Designing a minibinder against a bacterial YlxP-like protein

Target, a bacterial YlxP-like protein: MIVSAEIDGMIHGAQSLKEKRAVLRRVQSRIQNEFNVSVSEIDHQNLWQRTKIGVVTISYDYKKAEQTIQKVLHFIDSFPGFERMDTFLERL

Starting binder: DEIEELVEETQEWLKKRLPPEEFEELLEAAKKEAEGKSEEEAFAITIRYFKNAILEYLKKRSKKQ

In silico complex, binder last:
Amino acid sequence: MIVSAEIDGMIHGAQSLKEKRAVLRRVQSRIQNEFNVSVSEIDHQNLWQRTKIGVVTISYDYKKAEQTIQKVLHFIDSFPGFERMDTFLERL
Amino acid sequence: DEIEELVEETQEWLKKRLPPEEFEELLEAAKKEAEGKSEEEAFAITIRYFKNAILEYLKKRSKKQ
């Protein structure tokens, strides 16, 4: 089972691409270190305060894969400086 | 073997969606890093490569919209 999340986000305090990328690096590093997923920015790379993050997990069980994704979303919601907007989950 | 089935399922998913040259390069890269590893490590390495390839697929899909 392949499960993905496409996560639209805002980084309201960023006043440069450098500041945005610093926030994203911290978010992505924490996610990769705490969860069995792959994560990267998949869109809006040239915008200061917008991002789209892709998260992918592969599991034997869809419910376990979805639970992992939900834990990632809860972590993101607690991360200072990042506001999660629309999120699209997909069983690929 | 459940992990072997997972690897095969994911490989087939990628084969259907990646250009043949990119798919073969993906397999070569995974095989090269997995050389000399235990079977368990080799599967984990291969799955990591596949997850990263799926992310690249999503990136391309997002930019085409």

Every structure and binding outcome here comes from prediction rather than measurement.

Step 1. In the binder's third helix, K59 rests against target I42, and R61 forms salt bridges with target E6 and E90. Do K59R and R61K weaken or strengthen the binder's grip? Prediction: They weaken it greatly, so the starting design remains the baseline. R59 still meets target I42, but K61 has no lasting partner. Lysine may bridge the two glutamates less well than arginine's broad tip, though neither substitution is tested alone.

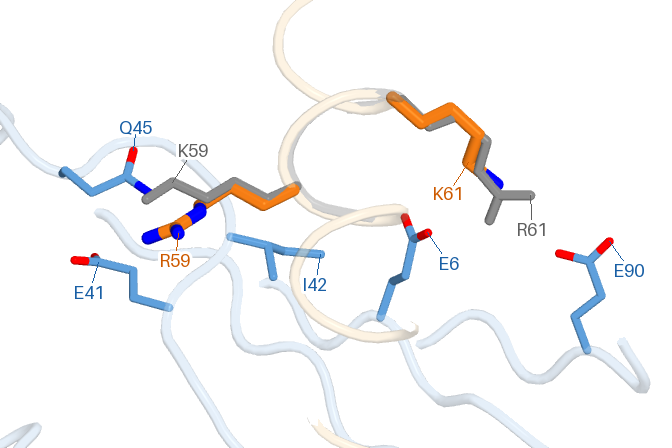
K59R and R61K near target E6, I42 and E90, with old side chains gray, new ones orange and target residues blue. Dashes in these pictures mark polar contacts in a single prediction; the discussion ignores those that don't recur across predictions.

Step 2. On the same helix, K51 hydrogen-bonds to target N36 and touches S38, V56 and I58. Binder I54 meets target I2 and V56, while L55 covers target strand residues S38, V39 and G54 to V56. Are K51Q, I54V and L55Q bad news for binding? Prediction: No, neither good nor bad, and the baseline stays. Q51 hydrogen-bonds to the target backbone at I58, Q55 does so at S38 and G54, and V54 keeps the old contacts. Lost links elsewhere, including those to target E6 and D43, may offset the gains.

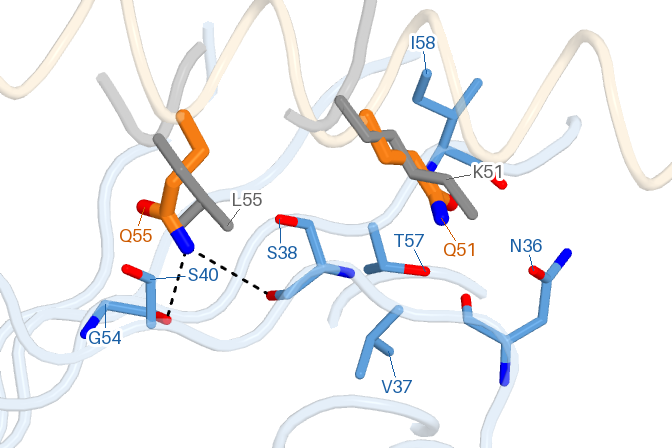
L55Q and K51Q near target S38, G54 and I58.

Step 3. Binder I54 and L55 share a hydrophobic partner in target V56. Do I54Y and L55E hurt binding? Prediction: Yes, badly. The binder cannot be placed reliably on the target. A bulky ring and a buried charge plausibly fit this largely nonpolar patch poorly.

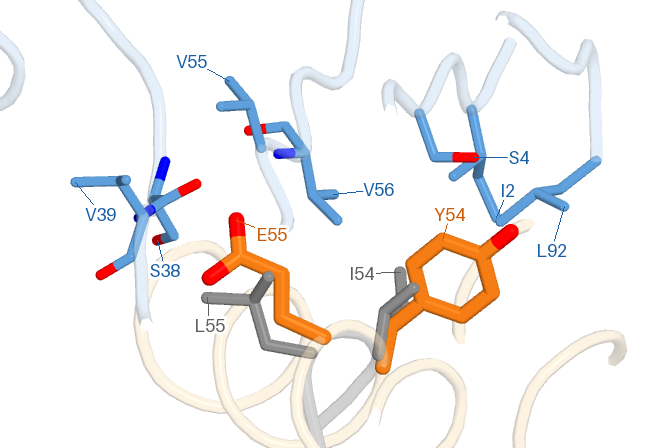
I54Y and L55E laid onto the baseline's pose, near target I2, S38 and V56.

Step 4. E9, in the binder's first helix, hydrogen-bonds to the backbone of target M1, while binder K51 and L55 both touch target S38 and V56. If built, would a variant with E9K, K51F and L55V beat the baseline? Prediction: Probably not; it would fall far short. No dependable complex emerges. Valine may lack leucine's reach, but the other substitutions could matter as much.

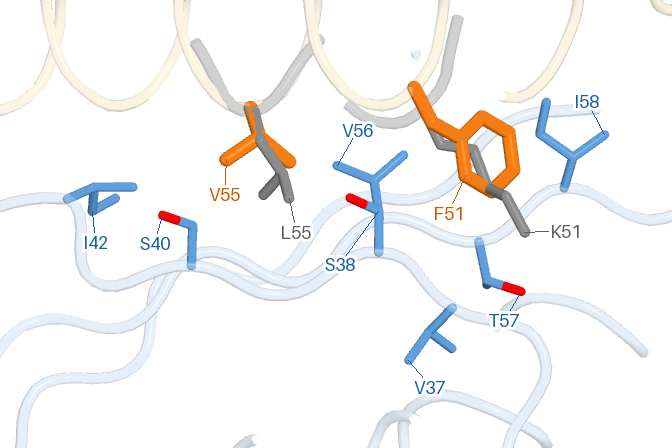
K51F and L55V near target S38, V56 and I58.

Step 5. Binder K51 reaches target N36, and L55 lies across the target's strands. True or false: with K51R and L55K, the binder no longer binds as well as the baseline. Prediction: True, by a wide margin. Its placement becomes uncertain, perhaps because burying a charge at position 55 is costly whatever its sign.

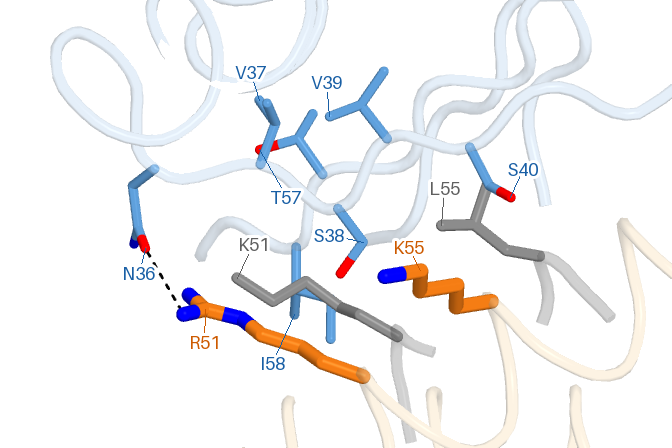
K51R and L55K near target N36, S38 and I58.

Step 6. L6, in the binder's first helix, sits against target I58, S59 and Y60, while binder K51 and L55 contact target V56. Do L6Q, K51Y and L55Y weaken or strengthen the grip? Prediction: They weaken it sharply. No convincing bound arrangement appears. The tyrosines may crowd the strands, and glutamine may give up useful hydrophobic contact.

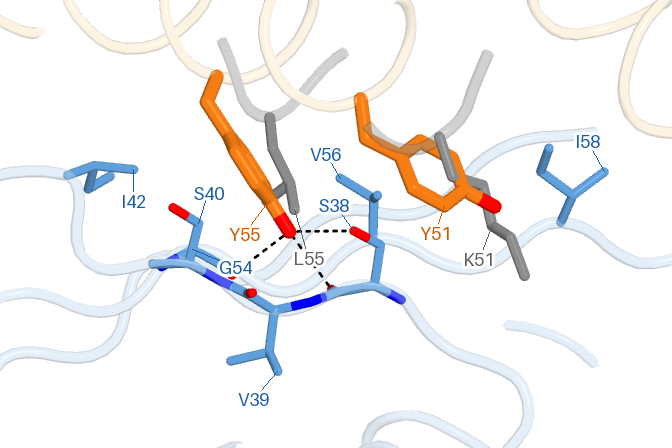
L55Y and K51Y near target S38, V56 and I58.

Step 7. In the third helix, L58 only grazes target S4, E6, I42 and V56, and K59 touches target I42. Are L58R and K59V bad news for binding? Prediction: Yes, very bad news. Yet R58 gains a hydrogen bond to target S4, a salt bridge to E90 and contact with L92, and V59 still meets target I42. These contacts do not explain the drop; partial burial of arginine or valine's low helix propensity might.

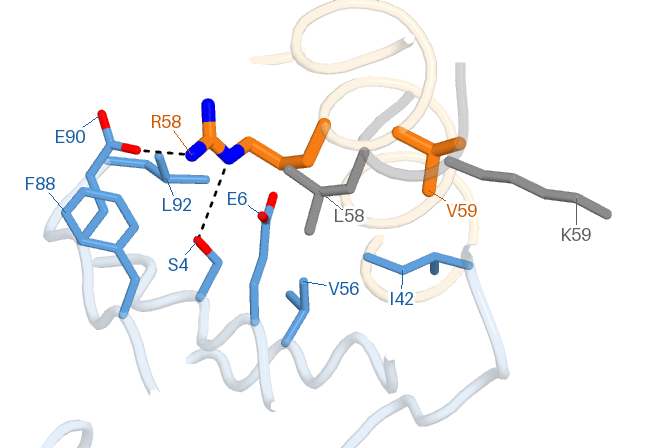
L58R and K59V near target S4, I42, E90 and L92.

Step 8. Binder I54 and L55 press on target V56, which binder L58 just brushes. Do I54R, L55E and L58F hurt binding? Prediction: Yes, severely. The binder finds no trustworthy position, plausibly because two charged side chains now face a hydrophobic surface.

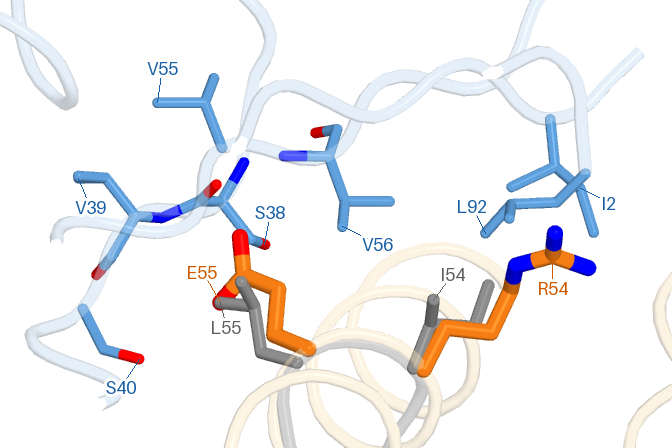
I54R and L55E laid onto the baseline's pose, near target I2, S38 and V56.

Step 9. Binder K51 hydrogen-bonds to target N36, and K59 leans on target I42. Would a variant with K51Q and K59A beat the baseline? Prediction: Most likely, yes, and it becomes the new baseline. Q51 hydrogen-bonds to target S38 and the I58 backbone while lying along V56, T57 and I58. A59 keeps the contact with target I42. Binder I47 and I54 now reach target I58, and S62 gains a hydrogen bond to target K52. Neutral glutamine may suit the strands better than lysine, and alanine may steady the helix, but their shares cannot be separated.

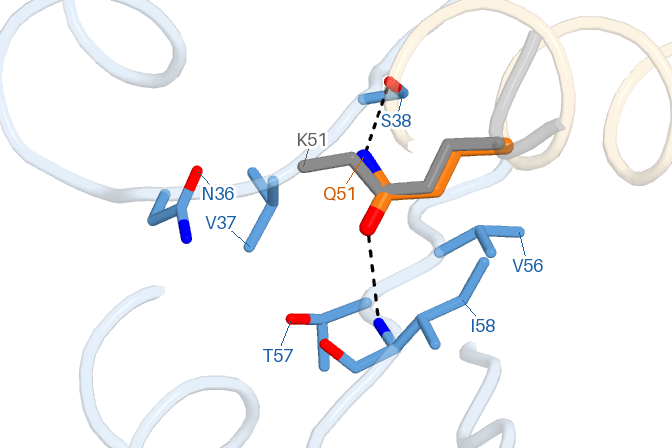
K51Q near target N36, S38, T57 and I58.

Step 10. Binder I3, in the first helix, skims target Y60; R48, in the third, skims target S38; and I54 touches target I2, V56 and I58. True or false: with I3R, R48K and I54V, binding falls below the baseline. Prediction: False; it binds better, and all three substitutions carry forward. R3 and K48 remain marginal contacts, V54 keeps target I2 and V56, and binder S62 settles against target D43. The smaller valine may let the helix seat better, though the contacts single out no cause.

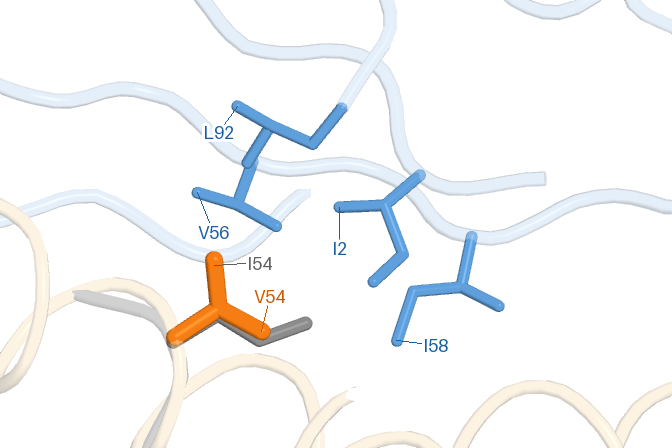
I54V near target I2, V56 and I58.

Step 11. Near the binder's ends, D1 has no lasting partner, E2 lies against target Y60, and K63 touches target D43 and hydrogen-bonds to Q45. Do D1S, E2A and K63A weaken or strengthen the grip? Prediction: Neither, it is essentially unchanged, and the baseline stays. A2 still meets target Y60, while A63 loses the lysine's contacts, suggesting they are dispensable.

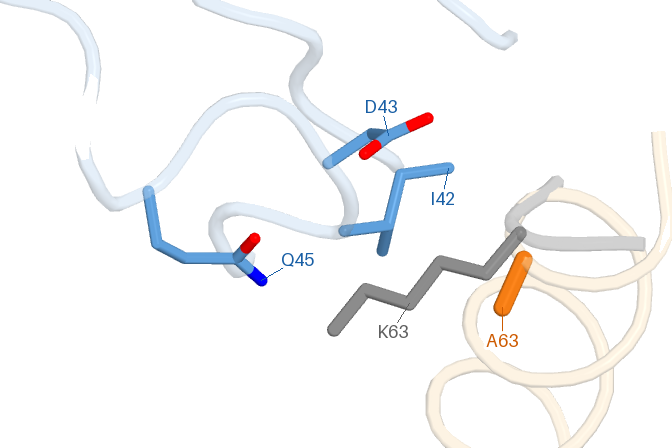
K63A near target D43 and Q45.

Step 12. Binder E2 touches target Y60, and S62, late in the third helix, hydrogen-bonds to target D43 and K52. Are E2M and S62R bad news for binding? Prediction: Yes, they are bad news. M2 keeps the contact with target Y60. R62 forms a salt bridge with target D43 but brings its positive charge close to target K52. That repulsion and the loss of serine's hydrogen bonds probably outweigh the gain.

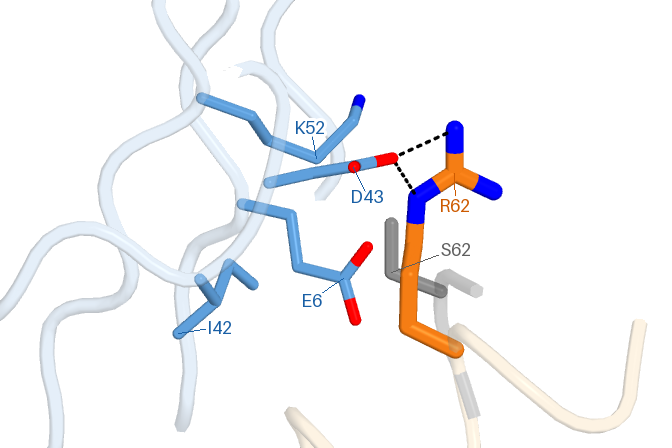
S62R near target D43 and K52.

Step 13. E24, in the binder's second helix, has no stable target contact, whereas S62 links target D43 and K52. Do E24D and S62R hurt binding? Prediction: Yes, they hurt it. R62 pairs with both target E6 and D43, yet stays close to K52. Even an extra salt bridge seems insufficient to compensate.

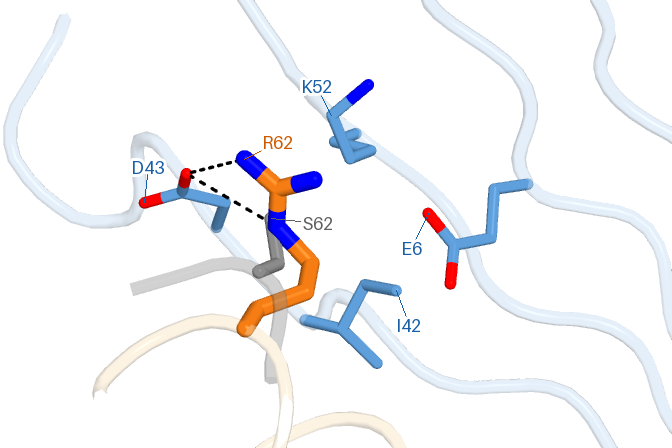
S62R near target E6, D43 and K52.

Step 14. Binder A29, also in the second helix, has no regular target partner, while S62 nestles against target D43. Would a variant with A29G and S62R beat the baseline? Prediction: Probably not; it would fall short. R62 again bridges to target E6 and D43, and presses on I42 and K52. Glycine may loosen its helix, but the recurring arginine is the likelier culprit.

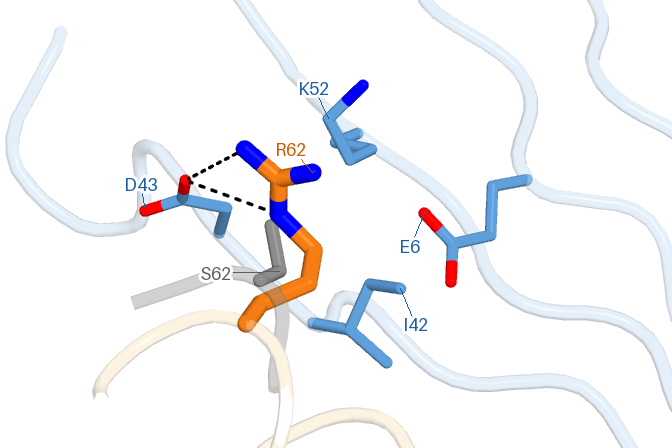
S62R near target E6, I42, D43 and K52.

Step 15. Binder E8, K31 and E40, one in each helix, make no sustained contact with the target. True or false: with E8A, K31E and E40D, the binder no longer matches the baseline. Prediction: False; it binds just as well, and the baseline is kept. The new side chains also stay clear of the target, which probably explains the tie.

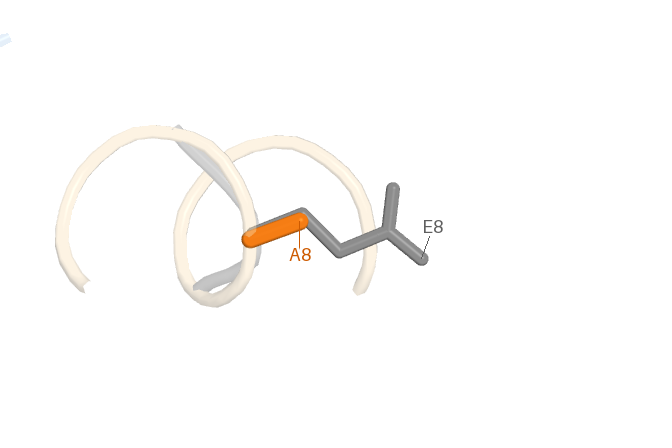
E8A, with no target residue close enough to draw.

Step 16. Binder E2 rests on target Y60, while E28 and Y49, in the second and third helices, lack steady target partners. Do E2M, E28A and Y49H weaken or strengthen the grip? Prediction: Neither, and they are not carried forward. M2 still touches target Y60, and the others add no contact. E2M thus looks harmless, which points to S62R in step 12.

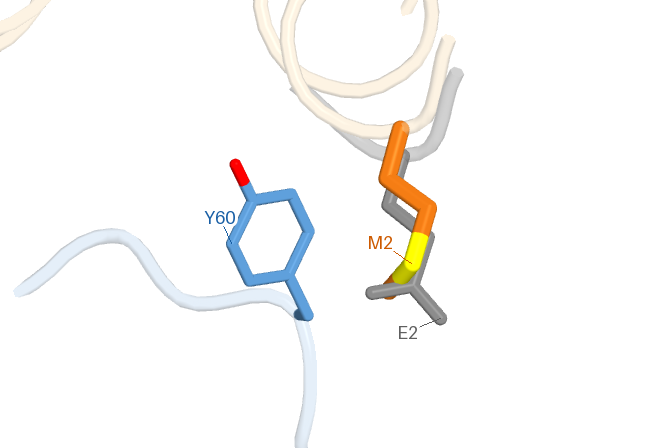
E2M near target Y60.

Step 17. T10, in the binder's first helix, lightly brushes target I2 and I58, and S62 bonds to target D43 and K52. Are T10V and S62R bad news for binding? Prediction: Yes, binding suffers. V10 makes fuller contact with both isoleucines, while R62 pairs with target D43 beside K52. Any hydrophobic gain appears too small to cover the arginine's cost.

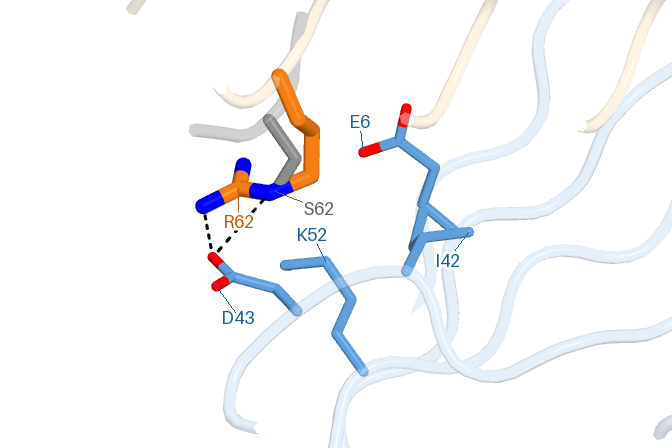
S62R beside target D43 and K52.

Step 18. Binder E2 meets target Y60, T10 grazes target I2 and I58, and S62 joins target D43 and K52. Do E2M, T10V and S62R together hurt binding? Prediction: Yes, they do. M2 and V10 sit against those same partners, and R62 bridges to target E6 and D43. Its closeness to target K52 remains the likely liability.

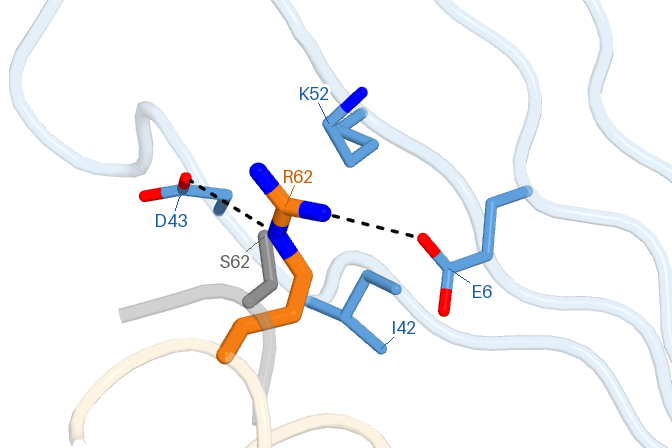
S62R beside target E6, I42, D43 and K52.

The best design is the baseline from step 10, carrying I3R, R48K, K51Q, I54V and K59A. It is predicted to bind far better than the start.

Final binder: DEREELVEETQEWLKKRLPPEEFEELLEAAKKEAEGKSEEEAFAITIKYFQNAVLEYLAKRSKKQ

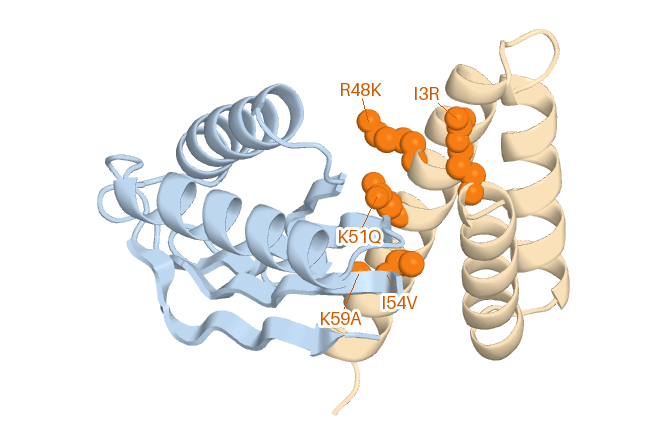
The final complex, with the target pale blue, the binder pale orange and side chains that differ from the start as orange spheres.

The predictions favor a third helix laid across the target's strands. Binder Q51 and N52 supply neutral hydrogen-bonding groups for target S38, with Q51 also reaching the target backbone at I58. Modest hydrophobic side chains, I47, V54 and L55, cover target I58, I2 and V56, and alanine suffices at 59 against target I42. Further along, the predictions favor arginine at 61 for target E6 and E90, and a small serine at 62 for target D43 and K52. From the first helix, L6 adds nonpolar contact around target Y60, as W13 does at target I2 and L92.

The clearest thing to avoid is arginine at binder position 62, which accompanies weaker predicted binding every time despite its salt bridges. Charged or aromatic residues at 54 and 55, valine at 55, arginine or aromatics at 51 and 58, and lysine at 61 also look unfavorable, though each appears only alongside other substitutions.